# Mutating a nanobody against a Streptomyces repeat protein

The target is a WD40/YVTN/BNR-like repeat-containing protein from Streptomyces.

Target sequence: MEDPLPRRHHRLPRPEEDPDLLLATTEAGVAKSTDGGQKFGDGSGQVLAFLSWPKEDALYGFDLAGGLHRSTDNGATWKKTGTVPGGQPQALTAVDANHILAATQNGVYESRDGGKTFTERLPISAGESH

Starting nanobody sequence: QVQLAETGGGLVQPGGARTLSCAASESISSFNRMGWYRQAPGKPRELVAEIDDDGFINYGDSLKGRFTISRDNAANTVNLQMNNLAPEDTALYYCNAIRADILRGYDYWGQGTQVTVSS

Computed backbone of the complex, before any changes:
Amino acid sequence: MEDPLPRRHHRLPRPEEDPDLLLATTEAGVAKSTDGGQKFGDGSGQVLAFLSWPKEDALYGFDLAGGLHRSTDNGATWKKTGTVPGGQPQALTAVDANHILAATQNGVYESRDGGKTFTERLPISAGESH
Amino acid sequence: QVQLAETGGGLVQPGGARTLSCAASESISSFNRMGWYRQAPGKPRELVAEIDDDGFINYGDSLKGRFTISRDNAANTVNLQMNNLAPEDTALYYCNAIRADILRGYDYWGQGTQVTVSS
Repeated sequence: MEDPLPRRHHRLPRPEEDPDLLLATTEAGVAKSTDGGQKFGDGSGQVLAFLSWPKEDALYGFDLAGGLHRSTDNGATWKKTGTVPGGQPQALTAVDANHILAATQNGVYESRDGGKTFTERLPISAGESH
Repeated sequence: QVQLAETGGGLVQPGGARTLSCAASESISSFNRMGWYRQAPGKPRELVAEIDDDGFINYGDSLKGRFTISRDNAANTVNLQMNNLAPEDTALYYCNAIRADILRGYDYWGQGTQVTVSS
């Protein structure tokens, strides 16, 4: 059985420190599982399209309008920390609590201050095709 | 159907100033983000400035604090003040607006207004 396109970006980031704790994006907001993904609660709160959670204190979410959000309580509440330039969001990777890379329609942007400011990471593919 | 209209372009001398305005066919408060991009011949389109509905602002890396974006709710415009213009600022300047719902994001573009810094 195939689902050709996930509508809500169902990637389930988990922190390295707690493999049973998972988050999922839903149309009603972020949903949580505490049993390794066997059950999820209802989505609530902030509606996000992308999540990145490399470690417990570095939980970031990217909404469809380009807003960057951070949670310090495992996804229970979210605070907007900035807006990512470059138009439509396409991907989000947090390296740690201060270092974020965001792919957008018009470029890849990098923050080194937890999403307060962004600079364009040059799309320099010098000498590389594809 | 959303329409964005840019005004304020034209010919300007180096060191000069100019304000661009973007008017929208509906309330600017209905968008999650509005801003300005520019494209010089033979170059990719680049961000100039943008402001979102919570007041967060981004500026393009190459502007060195010379440009200021603002929202004028009474006039229903988003404005770009450009100071100390140089020949490298010559470009077609586009207004952009973003609205998102729970299913997808939408972006809208104006037709652009030319700014030409002579000499």

All structures and binding effects here are predicted by computation, not measured at the bench.

## F56T

Phe56, in the nanobody's CDR2 (numbering is sequential along each chain), lies along target residues Lys80, Thr81, Gly82 and Thr83. With threonine in its place, the mutant is predicted to bind far worse than the starting design, which remains the running best. It has no reliable pose, probably because a small polar side chain cannot cover the stretch of strand that the ring does.

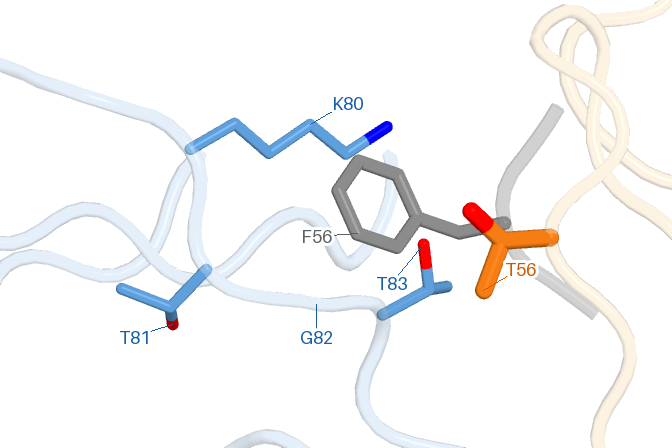
F56T, with the old side chain in gray, the new one in orange and target residues Lys80 to Thr83 in blue. Dashes in these pictures mark polar contacts in a single prediction; the text counts only contacts that most of the models share.

## N58L

Leucine replaces CDR2's Asn58, which hydrogen-bonds to the target's Thr83 backbone and rests against its Pro85. The result is a much poorer predicted binder, with no clear placement on the target. Leucine is close to asparagine in size but has no polar group, so the lost hydrogen bond is the first suspect.

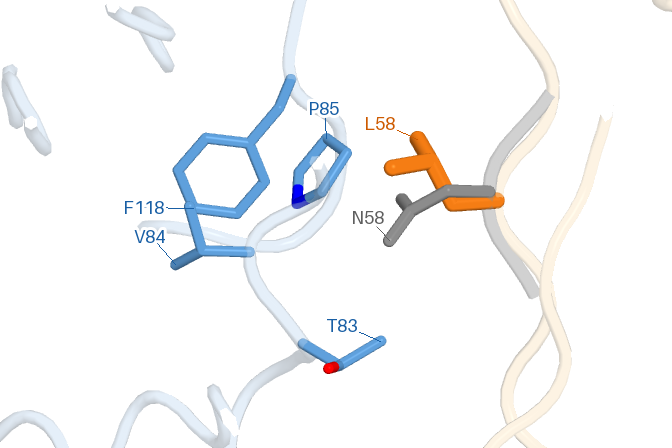
N58L laid onto the earlier design's pose, beside target residues Thr83, Val84, Pro85 and Phe118.

## Y106F

This mutation removes the hydroxyl from Tyr106, a CDR3 residue that grazes the target's Gln88. Predicted binding is essentially unchanged, and the tyrosine stays. Phenylalanine makes the same glancing contact, which suggests that the hydroxyl contributes little.

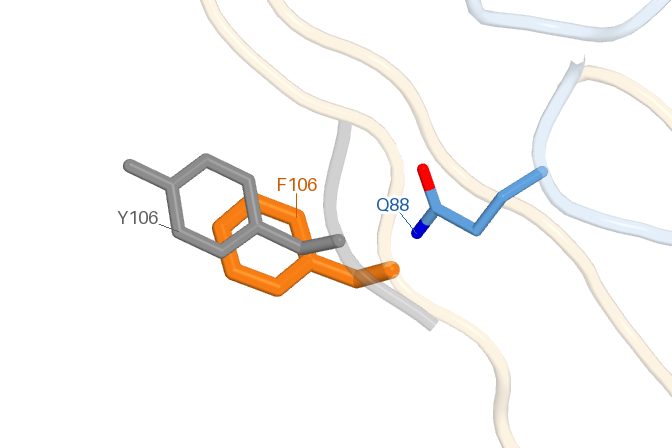
Y106F next to the target's Gln88.

## N58E

Glutamate puts a negative charge where the nanobody's Asn58 meets the target's Thr83 backbone and Pro85. The mutation is predicted to destabilize the complex severely, and no dependable pose emerges. Glutamate is longer than asparagine and, when charged, cannot donate a hydrogen bond; either difference could spoil the backbone contact.

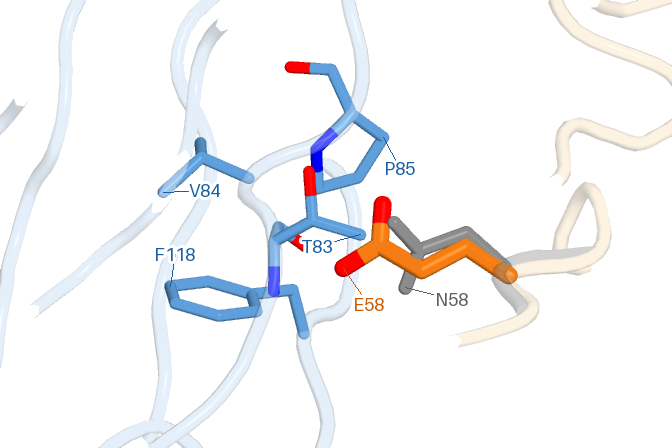
N58E superimposed on the earlier design's pose, with target residues Thr83, Val84, Pro85 and Phe118.

## N58R

Here the nanobody's Asn58, bonded to the target's Thr83 backbone beside Pro85, becomes arginine. This mutant is predicted to bind far worse, and its position on the target is uncertain. Arginine has hydrogen-bond donors to spare, but they probably sit too far out to substitute for a short amide.

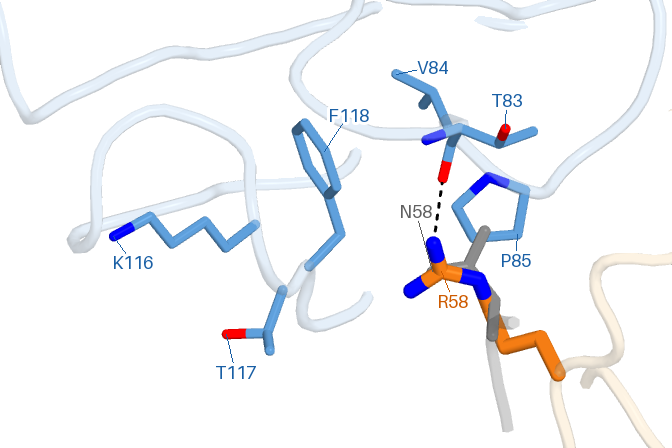
N58R among target residues Thr83 to Pro85 and Lys116 to Phe118.

## G105A

Gly105 in CDR3 only brushes the target's Leu64 and Gln88, and alanine adds a methyl group there. The mutant is a better predicted binder and becomes the running best. Ala105 packs against both target residues, and its backbone hydrogen-bonds to Gln88. The methyl plausibly fills a small gap, and it may also steady the loop, since alanine allows fewer backbone conformations than glycine.

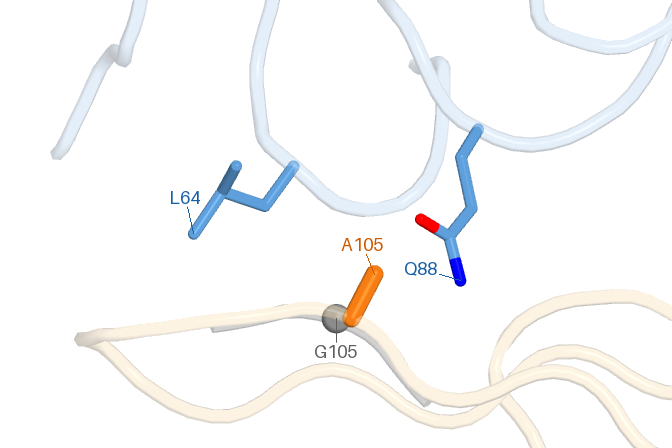
G105A with the target's Leu64 and Gln88.

## A100I

With G105A carried forward, isoleucine replaces CDR3's Ala100, which sits against the target's Leu64 and Ala65. The complex is predicted to be much less stable, and no convincing pose is found. Although this patch is hydrophobic, alanine may already fill the available space, leaving no room for a branched side chain.

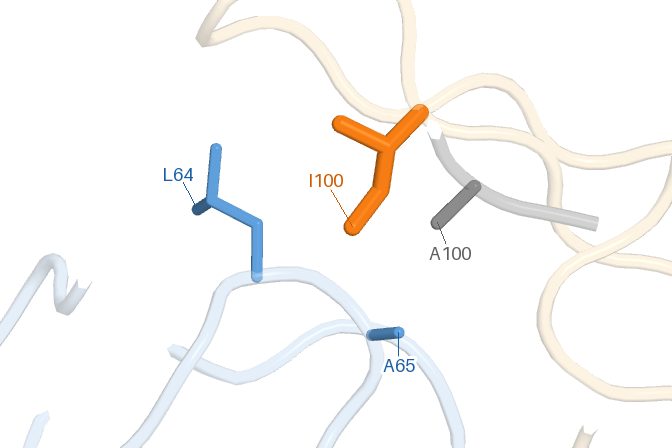
A100I beside the target's Leu64 and Ala65.

## F56S

Serine takes the place of the nanobody's Phe56, the ring covering target residues Lys80 to Thr83. This gives a far poorer predicted binder that cannot be placed reliably. As with threonine, the likely cost is the loss of a broad packing surface, particularly over the target's Gly82, where a ring can approach the backbone closely.

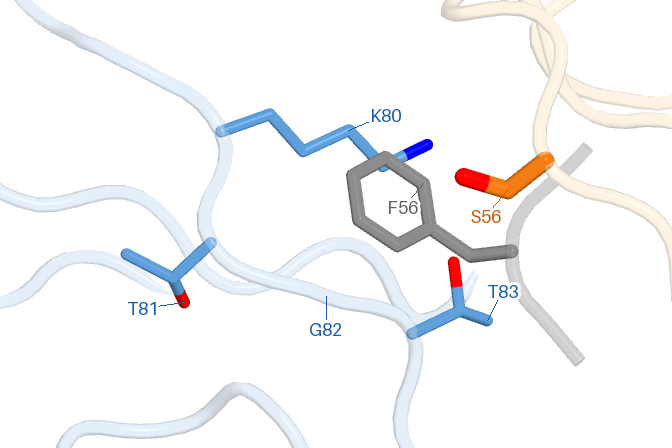
F56S along target residues Lys80, Thr81, Gly82 and Thr83.

## N32R + D54S

Asn32 in CDR1, which touches the target's Ala65, becomes arginine, while Asp54 in CDR2, which forms a salt bridge with the target's Lys80, becomes serine. Together they are predicted to destabilize the complex greatly, leaving no trustworthy pose. Serine cannot keep the salt bridge and arginine may crowd its surroundings, but the two effects cannot be separated.

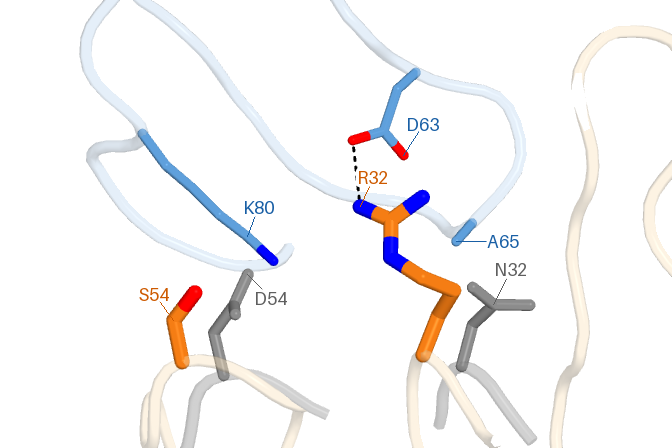
N32R + D54S with target residues Asp63, Ala65 and Lys80.

## N58M

Flexible, nonpolar methionine replaces the nanobody's Asn58 at its contact with the target's Thr83 backbone and Pro85. The mutant is predicted to bind much worse. Met58 still touches Pro85 and reaches the target's Thr117 and Phe118, but the hydrogen bond is gone. Taken with leucine, glutamate and arginine, this suggests that a short, well-placed amide matters more here than extra packing.

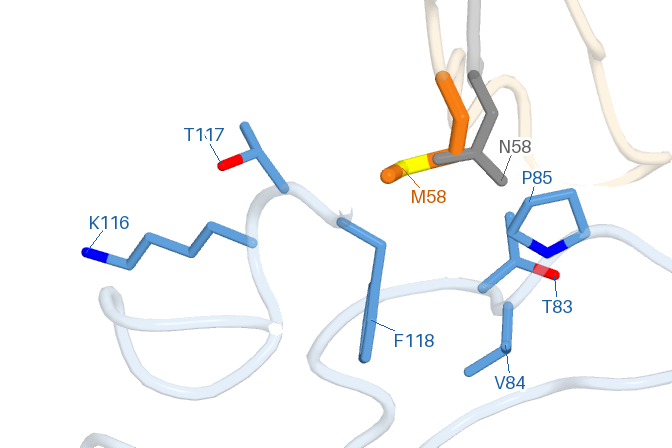
N58M among target residues Thr83 to Pro85 and Lys116 to Phe118.

## R33K

In the running best, CDR1's Arg33 hydrogen-bonds to the target backbone at Val84 and Gly87. Changing it to lysine is predicted to stabilize the complex, so R33K joins G105A in the running best. Lys33 keeps the Val84 bond, gives up the one to Gly87, and both packs against and hydrogen-bonds to the target's Thr83. Elsewhere, the nanobody's Asp54 gains packing against the target's Lys80. The slimmer lysine may fit this spot more comfortably while preserving the positive charge.

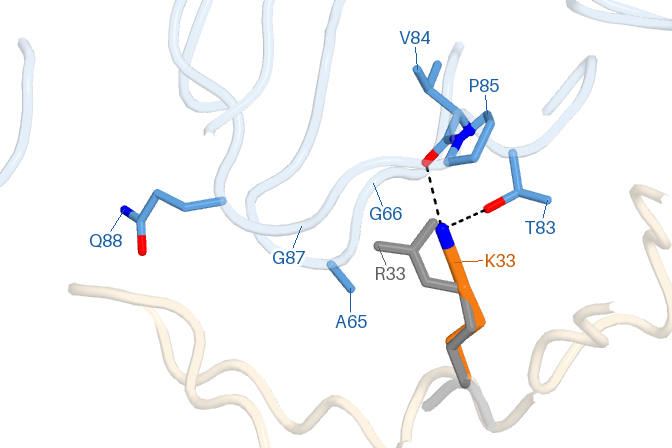
R33K with target residues including Ala65, Thr83, Val84 and Gly87.

## F56L + R104S

Leucine replaces the nanobody's Phe56 over target residues Lys80 to Thr83, and serine replaces CDR3's Arg104, which has only marginal contact with the target's Leu64. The double mutant is a far poorer predicted binder, without a well-defined pose. Loss of the flat ring would fit the other results at position 56, although R104S could also contribute.

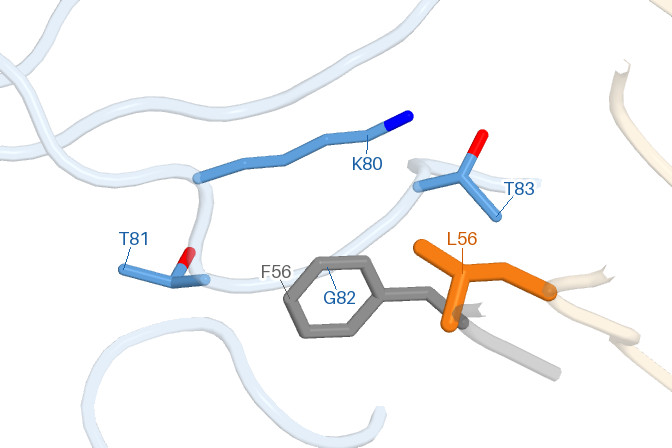
F56L against target residues Lys80 to Thr83.

## I57K + I102R

Two isoleucines become positively charged: Ile57 in CDR2, which has no consistent target contact, and Ile102 in CDR3, which skims the target's Glu27 and Leu64. This mutant is predicted to bind better, and both mutations enter the running best.

Arg102 packs against Glu27 and hydrogen-bonds to its backbone, while Lys57 still makes no lasting contact. The nanobody's Ile98 now meets the target's Ala65, and the backbone bond from its Ala105 to the target's Gln88, absent in the preceding running best, returns. Arg102 looks the likelier contributor, with long reach and a charge suited to an acidic neighbour, but no salt bridge is modelled and neither mutation is tested alone.

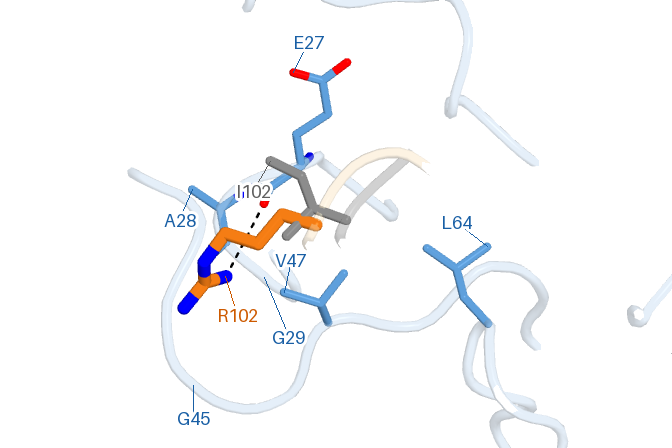
I102R with target residues including Glu27, Ala28, Val47 and Leu64.

## E50P

Proline replaces Glu50, a CDR2 residue that leans on the target's Pro85. The mutation is predicted to destabilize the complex substantially. Pro50 keeps that contact, and the nanobody's Leu47 and Ile98 gain packing on the target's Pro85 and Gly87, respectively. However, its Lys33 and Asp54 lose their packing on the target's Thr83 and Lys80. Proline may distort the nanobody's strand, or the missing carboxylate may have helped position Lys33.

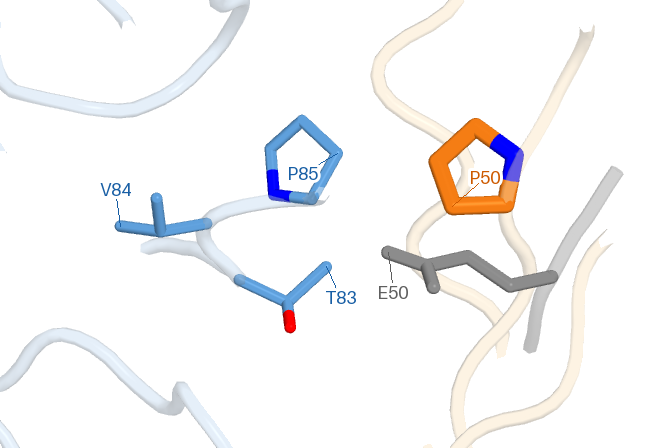
E50P near target residues Thr83, Val84 and Pro85.

## L103E + Y106N

Both mutations fall in CDR3, where Leu103 packs against the target's Glu27 and bonds through its backbone to the target's Arg8, and Tyr106 lightly touches the target's Gln88. The mutant is predicted to bind far worse, and its pose is unresolved. Glu103 may be repelled by Glu27, though losing the aromatic ring at 106, which Y106F preserves, could matter too.

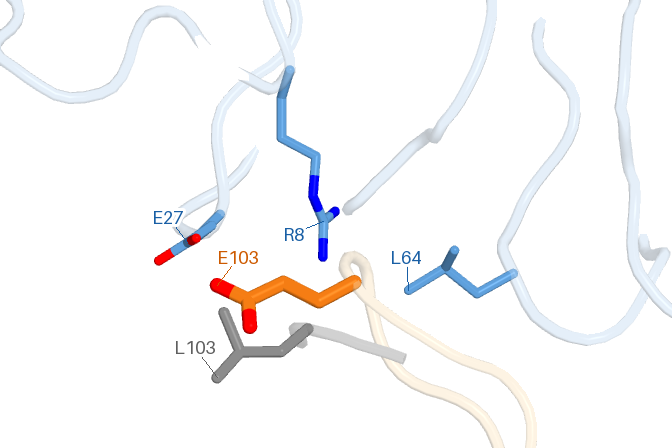
L103E overlaid on the earlier design's pose, with target residues Arg8, Glu27 and Leu64.

## A105H

Histidine replaces the nanobody's Ala105, which contacts the target's Gln88 through packing and a backbone hydrogen bond. A much poorer predicted binder results. His105 still packs against Gln88 but hydrogen-bonds to the target's Leu64 backbone instead, and the nanobody's Ile98 loses contact with the target's Ala65. Apparently a methyl suits this position, whereas a ring disturbs the seating of the loop.

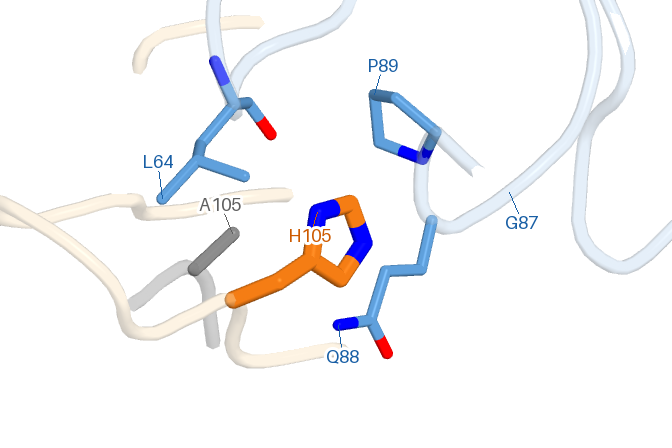
A105H with target residues Leu64, Gly87, Gln88 and Pro89.

## E50W

Tryptophan takes over from the nanobody's Glu50, against the target's Pro85. This mutant is predicted to bind much worse. Trp50 still touches Pro85, but the nanobody shifts. Its Lys33 and framework Tyr37 gain hydrogen bonds to the target's Gly86 backbone, and Tyr37 gains another to the target's Tyr109. Meanwhile Lys33 loses its bond and packing with the target's Thr83, and the nanobody's Asp54 stops packing on the target's Lys80. E50P loses the same packing, which suggests that glutamate supports an arrangement the new bonds cannot replace.

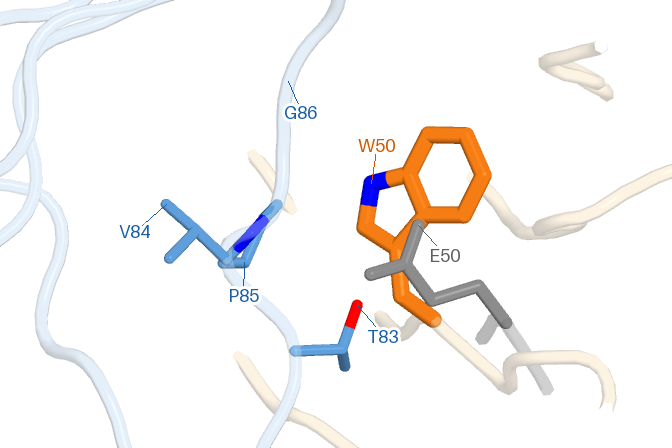
E50W beside target residues Thr83 to Gly86.

## G105A + R33K + I57K + I102R

The best design overall carries these four mutations. It is predicted to bind far better than the starting nanobody, with moderate confidence in the modelled interface.

Final sequence: QVQLAETGGGLVQPGGARTLSCAASESISSFNKMGWYRQAPGKPRELVAEIDDDGFKNYGDSLKGRFTISRDNAANTVNLQMNNLAPEDTALYYCNAIRADRLRAYDYWGQGTQVTVSS

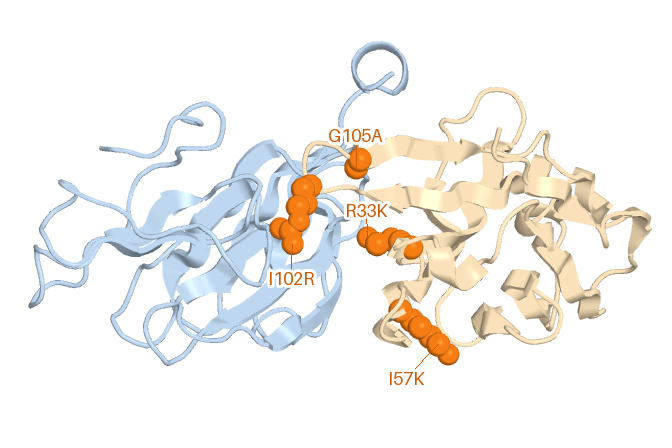
The final complex, with the target in pale blue, the nanobody in pale orange and the side chains that differ from the start as orange spheres.

## What this target wants from a binder

Along the target's Lys80 to Pro85, the predictions favor keeping the CDR2 contacts intact: an aromatic ring at nanobody position 56, a short amide at 58, glutamate at 50, and aspartates at 52, 53 and 54 to pair with Lys80. In CDR1 they prefer lysine to arginine at 33, where it bonds to the target's Thr83 and nearby backbone.

Around the target's Leu64, Ala65 and Gln88, they favor alanine at nanobody positions 100 and 105, alongside Asn32 and Ile98. Near the target's Glu27 they favor a binder with Arg102 and Leu103, though that evidence comes from paired mutations. The hydroxyl of the nanobody's Tyr106 appears dispensable.

The predictions argue against small polar residues at nanobody position 56, longer or nonpolar ones at 58, bulk at 100 or 105, proline or tryptophan at 50 and, tentatively, an acid at 103.